The target is an F5/8 type C domain-containing protein from Bacteroidota bacterium.

Target sequence: MKKIFLPLIFISIFFYSCSEKIIFPDNPYLDELEEFNSLSGFNAILIDDTASVNSAKRFQGHGDYPGVDDWFAVEINYGMVVLGGLPGQSAFYSIIKTYENSGGNKERYWKLLQVKPHPVFGYRPTLGVYQNNQKIRVAISKTLANSEYGEGGGWQLYISNYTTSLNRFAEISLSDTLVNKSIFKK

Starting minibinder: MKRPKLTPEQVAAQVKSIVKAGREAGVSEQIIEFQLSLVKVEIKKNPDDPDKLMEIFEESVDYVEEARQ

Structure prediction before any mutation:
Amino acid sequence: MKKIFLPLIFISIFFYSCSEKIIFPDNPYLDELEEFNSLSGFNAILIDDTASVNSAKRFQGHGDYPGVDDWFAVEINYGMVVLGGLPGQSAFYSIIKTYENSGGNKERYWKLLQVKPHPVFGYRPTLGVYQNNQKIRVAISKTLANSEYGEGGGWQLYISNYTTSLNRFAEISLSDTLVNKSIFKK
Amino acid sequence: MKRPKLTPEQVAAQVKSIVKAGREAGVSEQIIEFQLSLVKVEIKKNPDDPDKLMEIFEESVDYVEEARQ
């Protein structure tokens, strides 16, 4: 019986008919990426970048943040809008939808990201609004692992080169209540 | 003069005007979406204040027309 000189197509068909497992390998983050792209309105591209993922994870799994979120790496072409806390830049950002879902409320915004409030100053009252000026490789995750600090479900981005890759073009004032003035004039 | 409360159709028309103005100015979709998020939040904060809402709509058109990429 001469079997193995039959084409690879025949082997593929055989596996397909045994189960639905012979389709293309799924990346476990394809559904999560689809959610992120839908919510952000941007077309991030899934990549394999262990360094970005590991750098983000180093901020978790100990101390105040004992849970580790399920980070994965994406490439982001020029022009995505991201939000970060003031007074200074940090490596951690979120998307416009997080602000929208918060209703502009300070406590709700940071609880969507499971951020521990500062013991003296509380939650940061302002967001910087940034746009990347170059293609970047970042780690992203939905915030779920540190539920002590809020409901979570907001998307976070770890942008290691934020000091050179992001341009701030606006600022948002977060309110302590749902009734507040807009600050979108600059 | 005080405006009557805005109908959903009037709000939708204003949102479309912001998007149209932004696209005509060559502003990126991400910048338009940022401005729309500010509008959506303010609508939720001030649902029964048509003068405030019209101010926000007018400022949003001005913003996207002045923004450049």

All structures and binding outcomes here are computed, not measured.

## Design 1

Ile31Trp + Phe34Met + Lys45Asn is predicted to bind far more weakly than the starting design. All three positions lie on the binder's second helix. Originally, Ile31 rests against target Phe169, Phe34 sits among target Val129, Phe169, Ala170 and Ile172, and Lys45 meets target Leu178 and Val179. The variant cannot be placed reliably on the target. A bulkier residue at 31 and the loss of the ring at 34 may both spoil the hydrophobic fit.

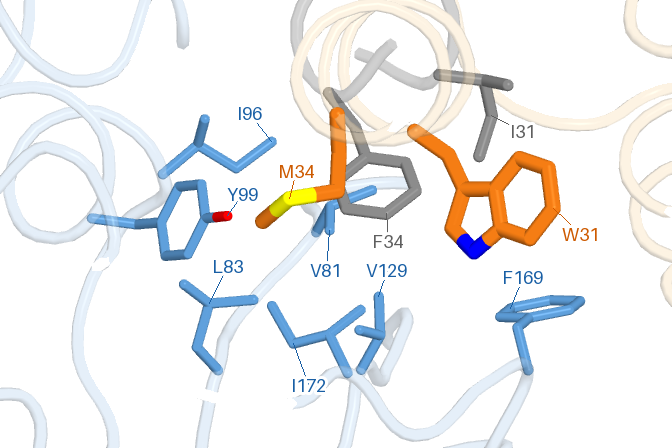
Phe34Met and Ile31Trp near target Val129, Phe169 and Ile172, with old side chains gray, new ones orange and target residues blue. In every panel, a dashed line is a polar contact in that particular model; only those that persist from model to model count as bonds in the text.

## Design 2

Gln35His + Leu38Asn is a far poorer predicted binder than the start. Binder Gln35 has no consistent partner, whereas Leu38 lies against target Tyr99 and Ile172. No dependable binding mode emerges, but putting a polar amide against these largely nonpolar side chains is the likelier cause.

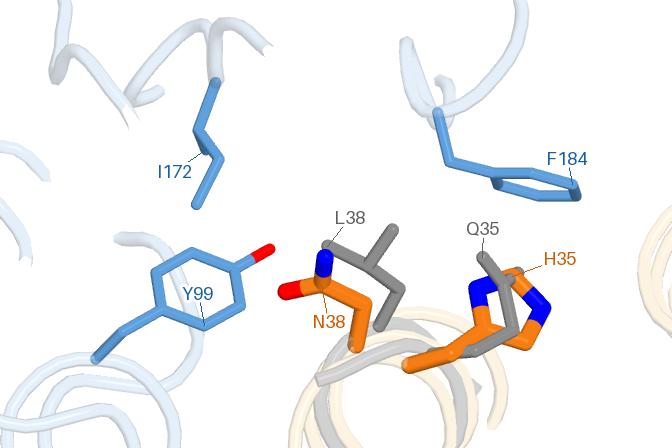
Leu38Asn and Gln35His, overlaid on the earlier pose, near target Tyr99, Ile172 and Phe184.

## Design 3

Glu33Asp + Gln35Ser + Lys45Glu is predicted to weaken binding greatly relative to the start. Binder Glu33 touches target Ile96 but sits near the like-charged target Glu100. Aspartate keeps that charge while offering less carbon for packing, and glutamate at 45 reverses a charge beside target Leu178 and Val179. Either could hurt, though the variant's position is too uncertain to tell.

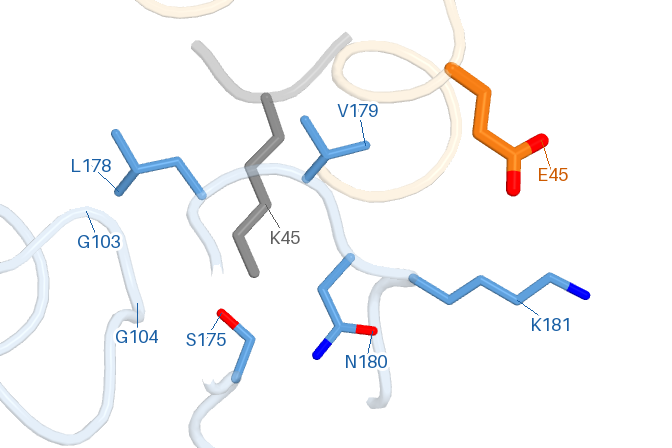
Lys45Glu, overlaid on the earlier pose, near target Gly104, Leu178 and Val179.

## Design 4

Lys40Tyr + Lys52Tyr is far inferior by the score, so the start remains the running best. Binder Lys40 forms a salt bridge with target Glu100, while Lys52, on the third helix, makes no lasting contact. The new contacts are unresolved, but a neutral tyrosine cannot supply that charge pair, which may explain the loss.

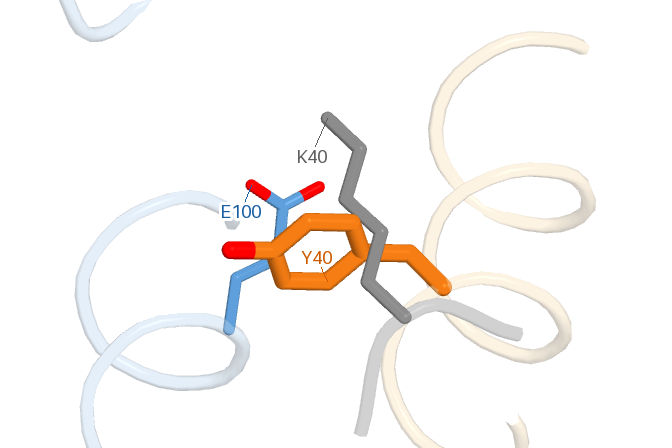
Lys40Tyr beside target Glu100.

## Design 5

Gln30Leu + Phe34Met + Glu42Thr is predicted to impair binding severely. Binder Gln30 hydrogen-bonds to the backbone of target Ser40, Gly41 and Val81 and nestles against target Phe42, Met80 and Val81. A leucine side chain cannot make those bonds. The Phe34 ring is also lost again, while binder Glu42 has no regular contact to lose. With no reliable model of the complex, positions 30 and 34 both remain suspects.

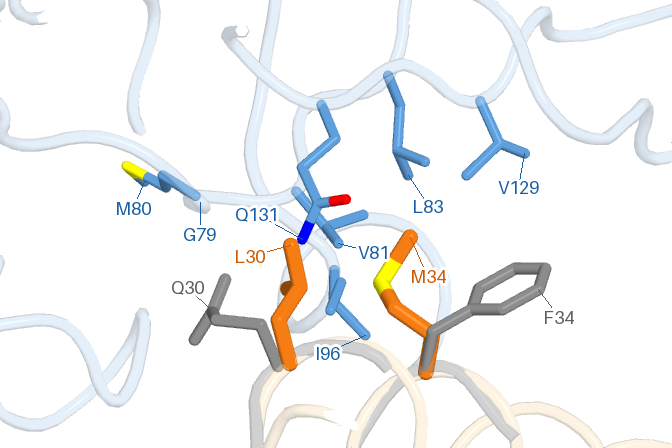
Gln30Leu and Phe34Met, overlaid on the earlier pose, near target Met80, Val81 and Val129.

## Design 6

Glu33Arg + Ser37Ala is predicted to bind more tightly than the start. Binder Arg33 keeps the contact with target Ile96, adds one with target Ser40 and removes a negative charge near target Glu100. Alanine at 37, like serine, only grazes target Ile96, Tyr99 and Glu100. Relief of charge repulsion is a plausible reason, although neither mutation is tested alone. Both are carried forward in the new running best.

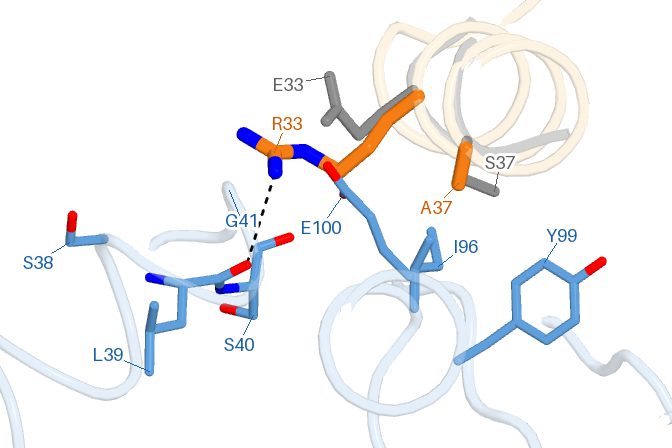
Glu33Arg and Ser37Ala near target Ser40, Ile96, Tyr99 and Glu100.

## Design 7

Leu38Glu is a poorer predicted binder than the running best. Where leucine leans on target Tyr99 and Ile172, glutamate only brushes Tyr99, and the binder shifts. This single mutation suggests that the site suits a hydrophobic side chain, in agreement with the asparagine in design 2. Burying a carboxylate without a partner is generally costly.

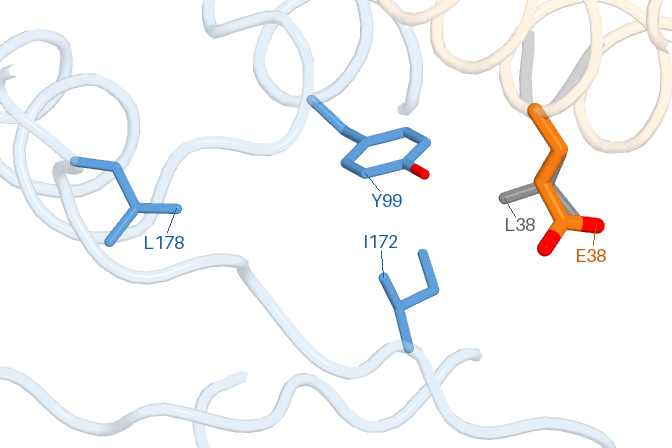
Leu38Glu near target Tyr99, Ile172 and Leu178.

## Design 8

Gln30Lys + Arg33Lys + Glu66Leu is predicted to bind far more weakly than design 6, and its placement is uncertain. Glutamine's amide can both donate and accept hydrogen bonds, whereas lysine only donates, so position 30 probably no longer matches the target backbone. Lysine at 33 may also fit target Ser40 and Ile96 less well. Binder Glu66, on the third helix, has no stable contact in the running best.

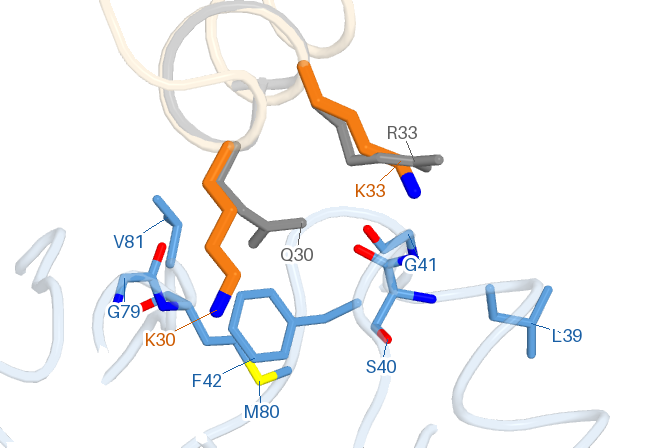
Gln30Lys and Arg33Lys, overlaid on the earlier pose, near target Ser40, Gly41 and Val81.

## Design 9

Gln14Lys + Lys52Met + Ser60Met is predicted to strengthen binding. Unlike the lysine it replaces, binder Met52 settles against target Asn180 and Lys181. The binder shifts, and its Phe34 gains a contact with target Ile96. Position 14 on the first helix and position 60 on the third have no persistent contacts before or after. Engaging the third helix may account for the gain, but the mutations cannot be separated. All three join the running best.

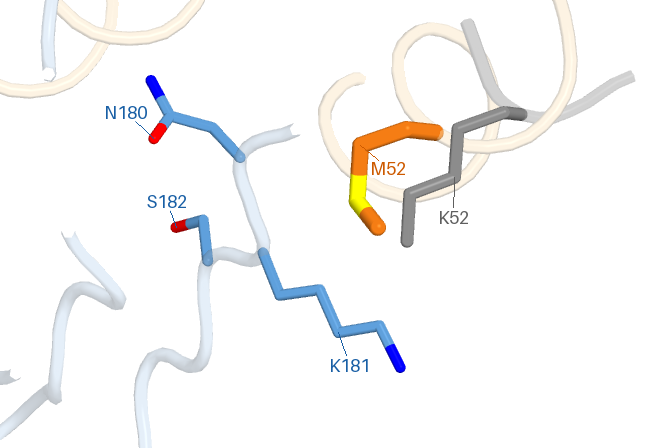
Lys52Met, with the old binder overlaid on the new pose, near target Asn180, Lys181 and Ser182.

## Design 10

Ile31Ala + Lys45Glu is inferior to design 9 by the score. Alanine at 31 gives up target Phe169 and only skims target Val81. In the running best, binder Lys45 hydrogen-bonds to the backbone of target Gly104 and touches target Leu178; glutamate makes just faint contact with target Gly103 and Val179. Binder Gln30 gains packing with target Gly79, and Arg33 a backbone bond to target Leu39, but these apparently do not compensate.

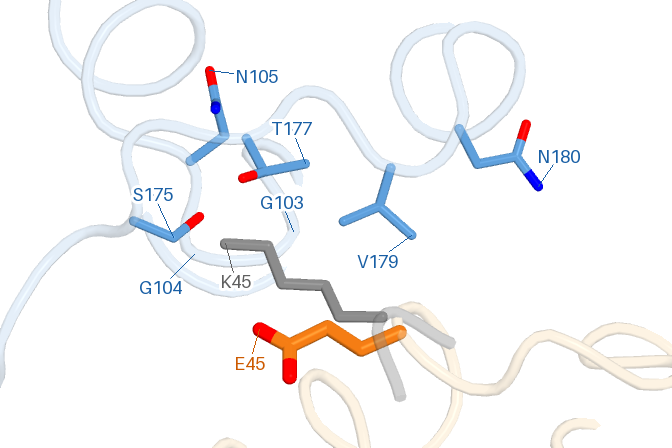
Lys45Glu near target Gly103, Gly104 and Val179.

## Design 11

Glu42Asp + Ile56Gln + Glu59Tyr is predicted to weaken binding sharply. Binder Glu59 lies against target Phe184, and tyrosine loses that contact despite being aromatic. Aspartate at 42 drops a marginal contact with target Asn180. Position 56 does not engage the target in either form, so any effect there, perhaps on packing between the binder's helices, would be indirect.

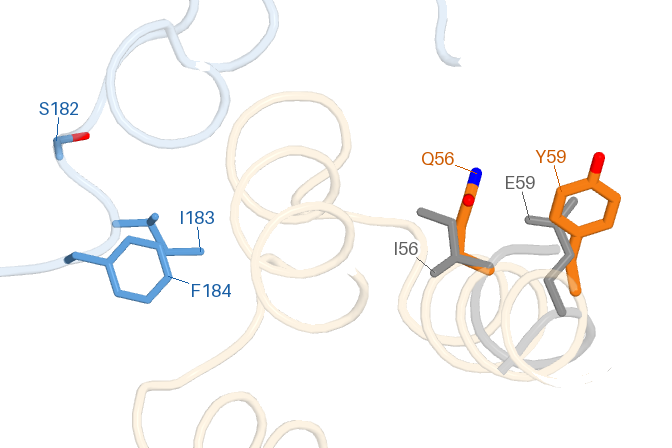
Glu59Tyr and Ile56Gln with target Ser182, Ile183 and Phe184.

## Design 12

Gln30Asn + Arg33Lys + Lys45Gln is a far poorer predicted binder than design 9. Asparagine, one carbon shorter than glutamine, bonds to the backbone of target Gly79 instead of Ser40, Gly41 and Val81. Lysine at 33 loses arginine's packing and its backbone bond to target Ser40, while glutamine at 45 bonds to target Gly103 instead of Gly104. The binder moves, and its Phe34 leaves target Ile96. Reach seems to matter as well as chemical type.

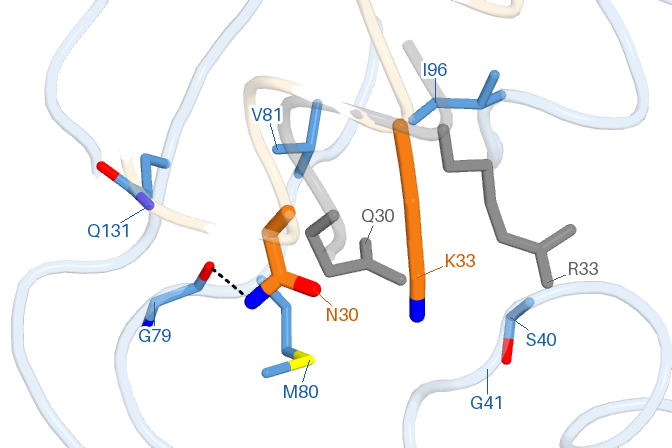
Gln30Asn and Arg33Lys near target Ser40, Gly79, Val81 and Ile96.

## Design 13

Phe34Ile + Lys45Arg is predicted to impair binding greatly. In the running best, binder Phe34 spans target Ile96, Val129, Phe169, Ala170, Ile172 and Phe184. The smaller, branched isoleucine reaches only Ile96 and Ile172. Arginine at 45 keeps the bond to target Gly104 and adds one to target Ser175, and binder Val41 gains contact with Gly104, so the underfilled hydrophobic patch is the more likely cause.

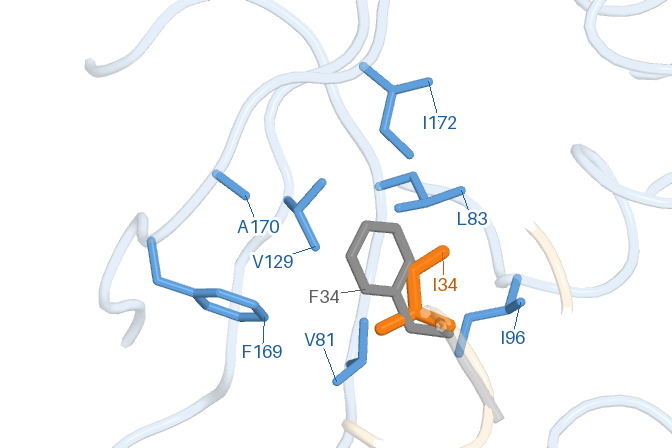
Phe34Ile among target Ile96, Val129, Phe169, Ala170 and Ile172.

## Design 14

Phe34Leu + Ala37Gln + Glu42Ser is far inferior by the score, leaving design 9 as the running best. The variant has no trustworthy placement. Leucine, like methionine and isoleucine, is hydrophobic but lacks phenylalanine's broad, flat ring. Glutamine at 37 might also crowd target Ile96, Tyr99 and Glu100, while position 42 has only a light touch on target Asn180 at stake.

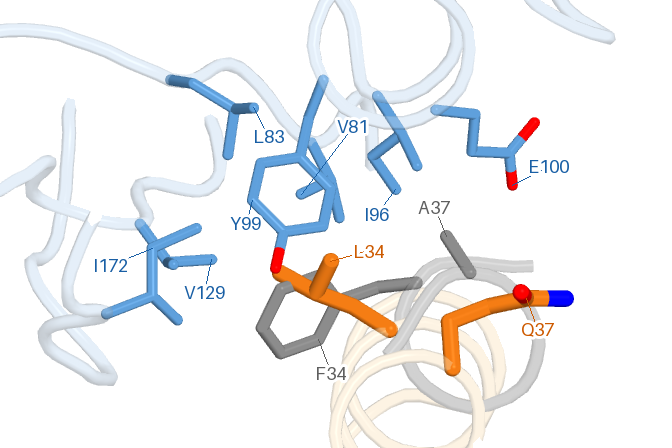
Phe34Leu and Ala37Gln near target Ile96, Tyr99, Glu100 and Val129.

## Design 15

Gln35Phe is predicted to improve binding over design 9 and is kept. Glutamine only brushes target Phe184, and phenylalanine has no regular partner on the target, so its own contacts do not explain the result. The effect may be indirect: binder Phe34 gains contact with target Ile183, Val41 with target Glu100, and Glu59 with target Ser182.

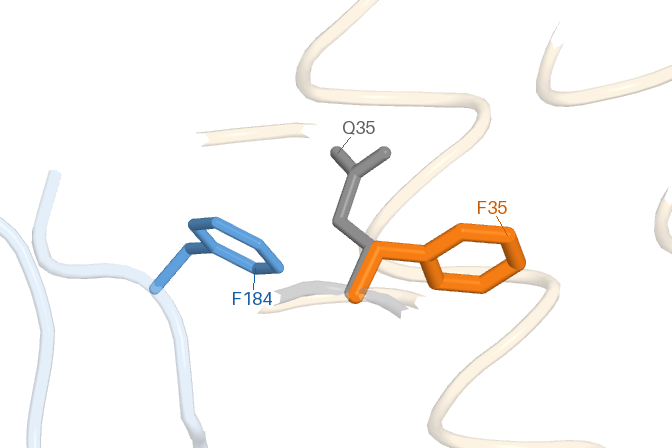
Gln35Phe with target Phe184.

## The overall best

Design 15 is the best overall and a far better predicted binder than the start, with a confidently modelled interface. It carries Gln14Lys + Glu33Arg + Gln35Phe + Ser37Ala + Lys52Met + Ser60Met.

Final sequence: MKRPKLTPEQVAAKVKSIVKAGREAGVSEQIIRFFLALVKVEIKKNPDDPDMLMEIFEEMVDYVEEARQ

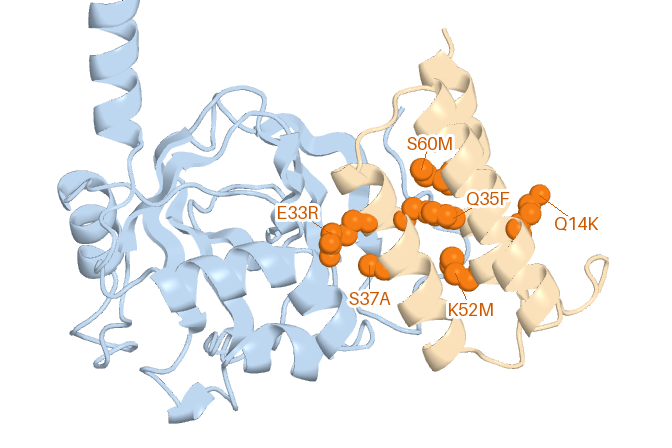
The final complex, with the target pale blue, the binder pale orange and side chains that differ from the start as orange spheres.

## What this target wants

The predictions favor an interface built on the binder's second helix. Glutamine at 30 bonds to the target backbone at Ser40, Gly41 and Val81, and phenylalanine at 34 covers the hydrophobic patch around target Val129, Phe169 and Ile172. Every design replacing either fares far worse, though always with other mutations present. Hydrophobic side chains support them: Ile31 against target Phe169, and Leu38 and Val41 against target Tyr99. Near target Glu100, the favored combination is arginine at 33, a small alanine at 37 and a salt-bridging lysine at 40.

In the final model, the third helix holds the target's C-terminal stretch. Binder Glu59 bonds to the backbone of target Ile183 and Phe184, binder Met60 and Tyr63 rest against that Phe184, and binder Glu66 pairs with target Lys186. Binder Phe35 is favored without a direct contact. Binder Lys45 and Met52 are not among the final contacts, so their roles are less certain.

The predictions argue against polar or charged residues at 38, aliphatic substitutes at 34, and changes to the length or amide of 30. With weaker support, they also discourage an acid or lysine at 33, a much larger or smaller residue at 31, and the loss of binder Lys40 or Glu59.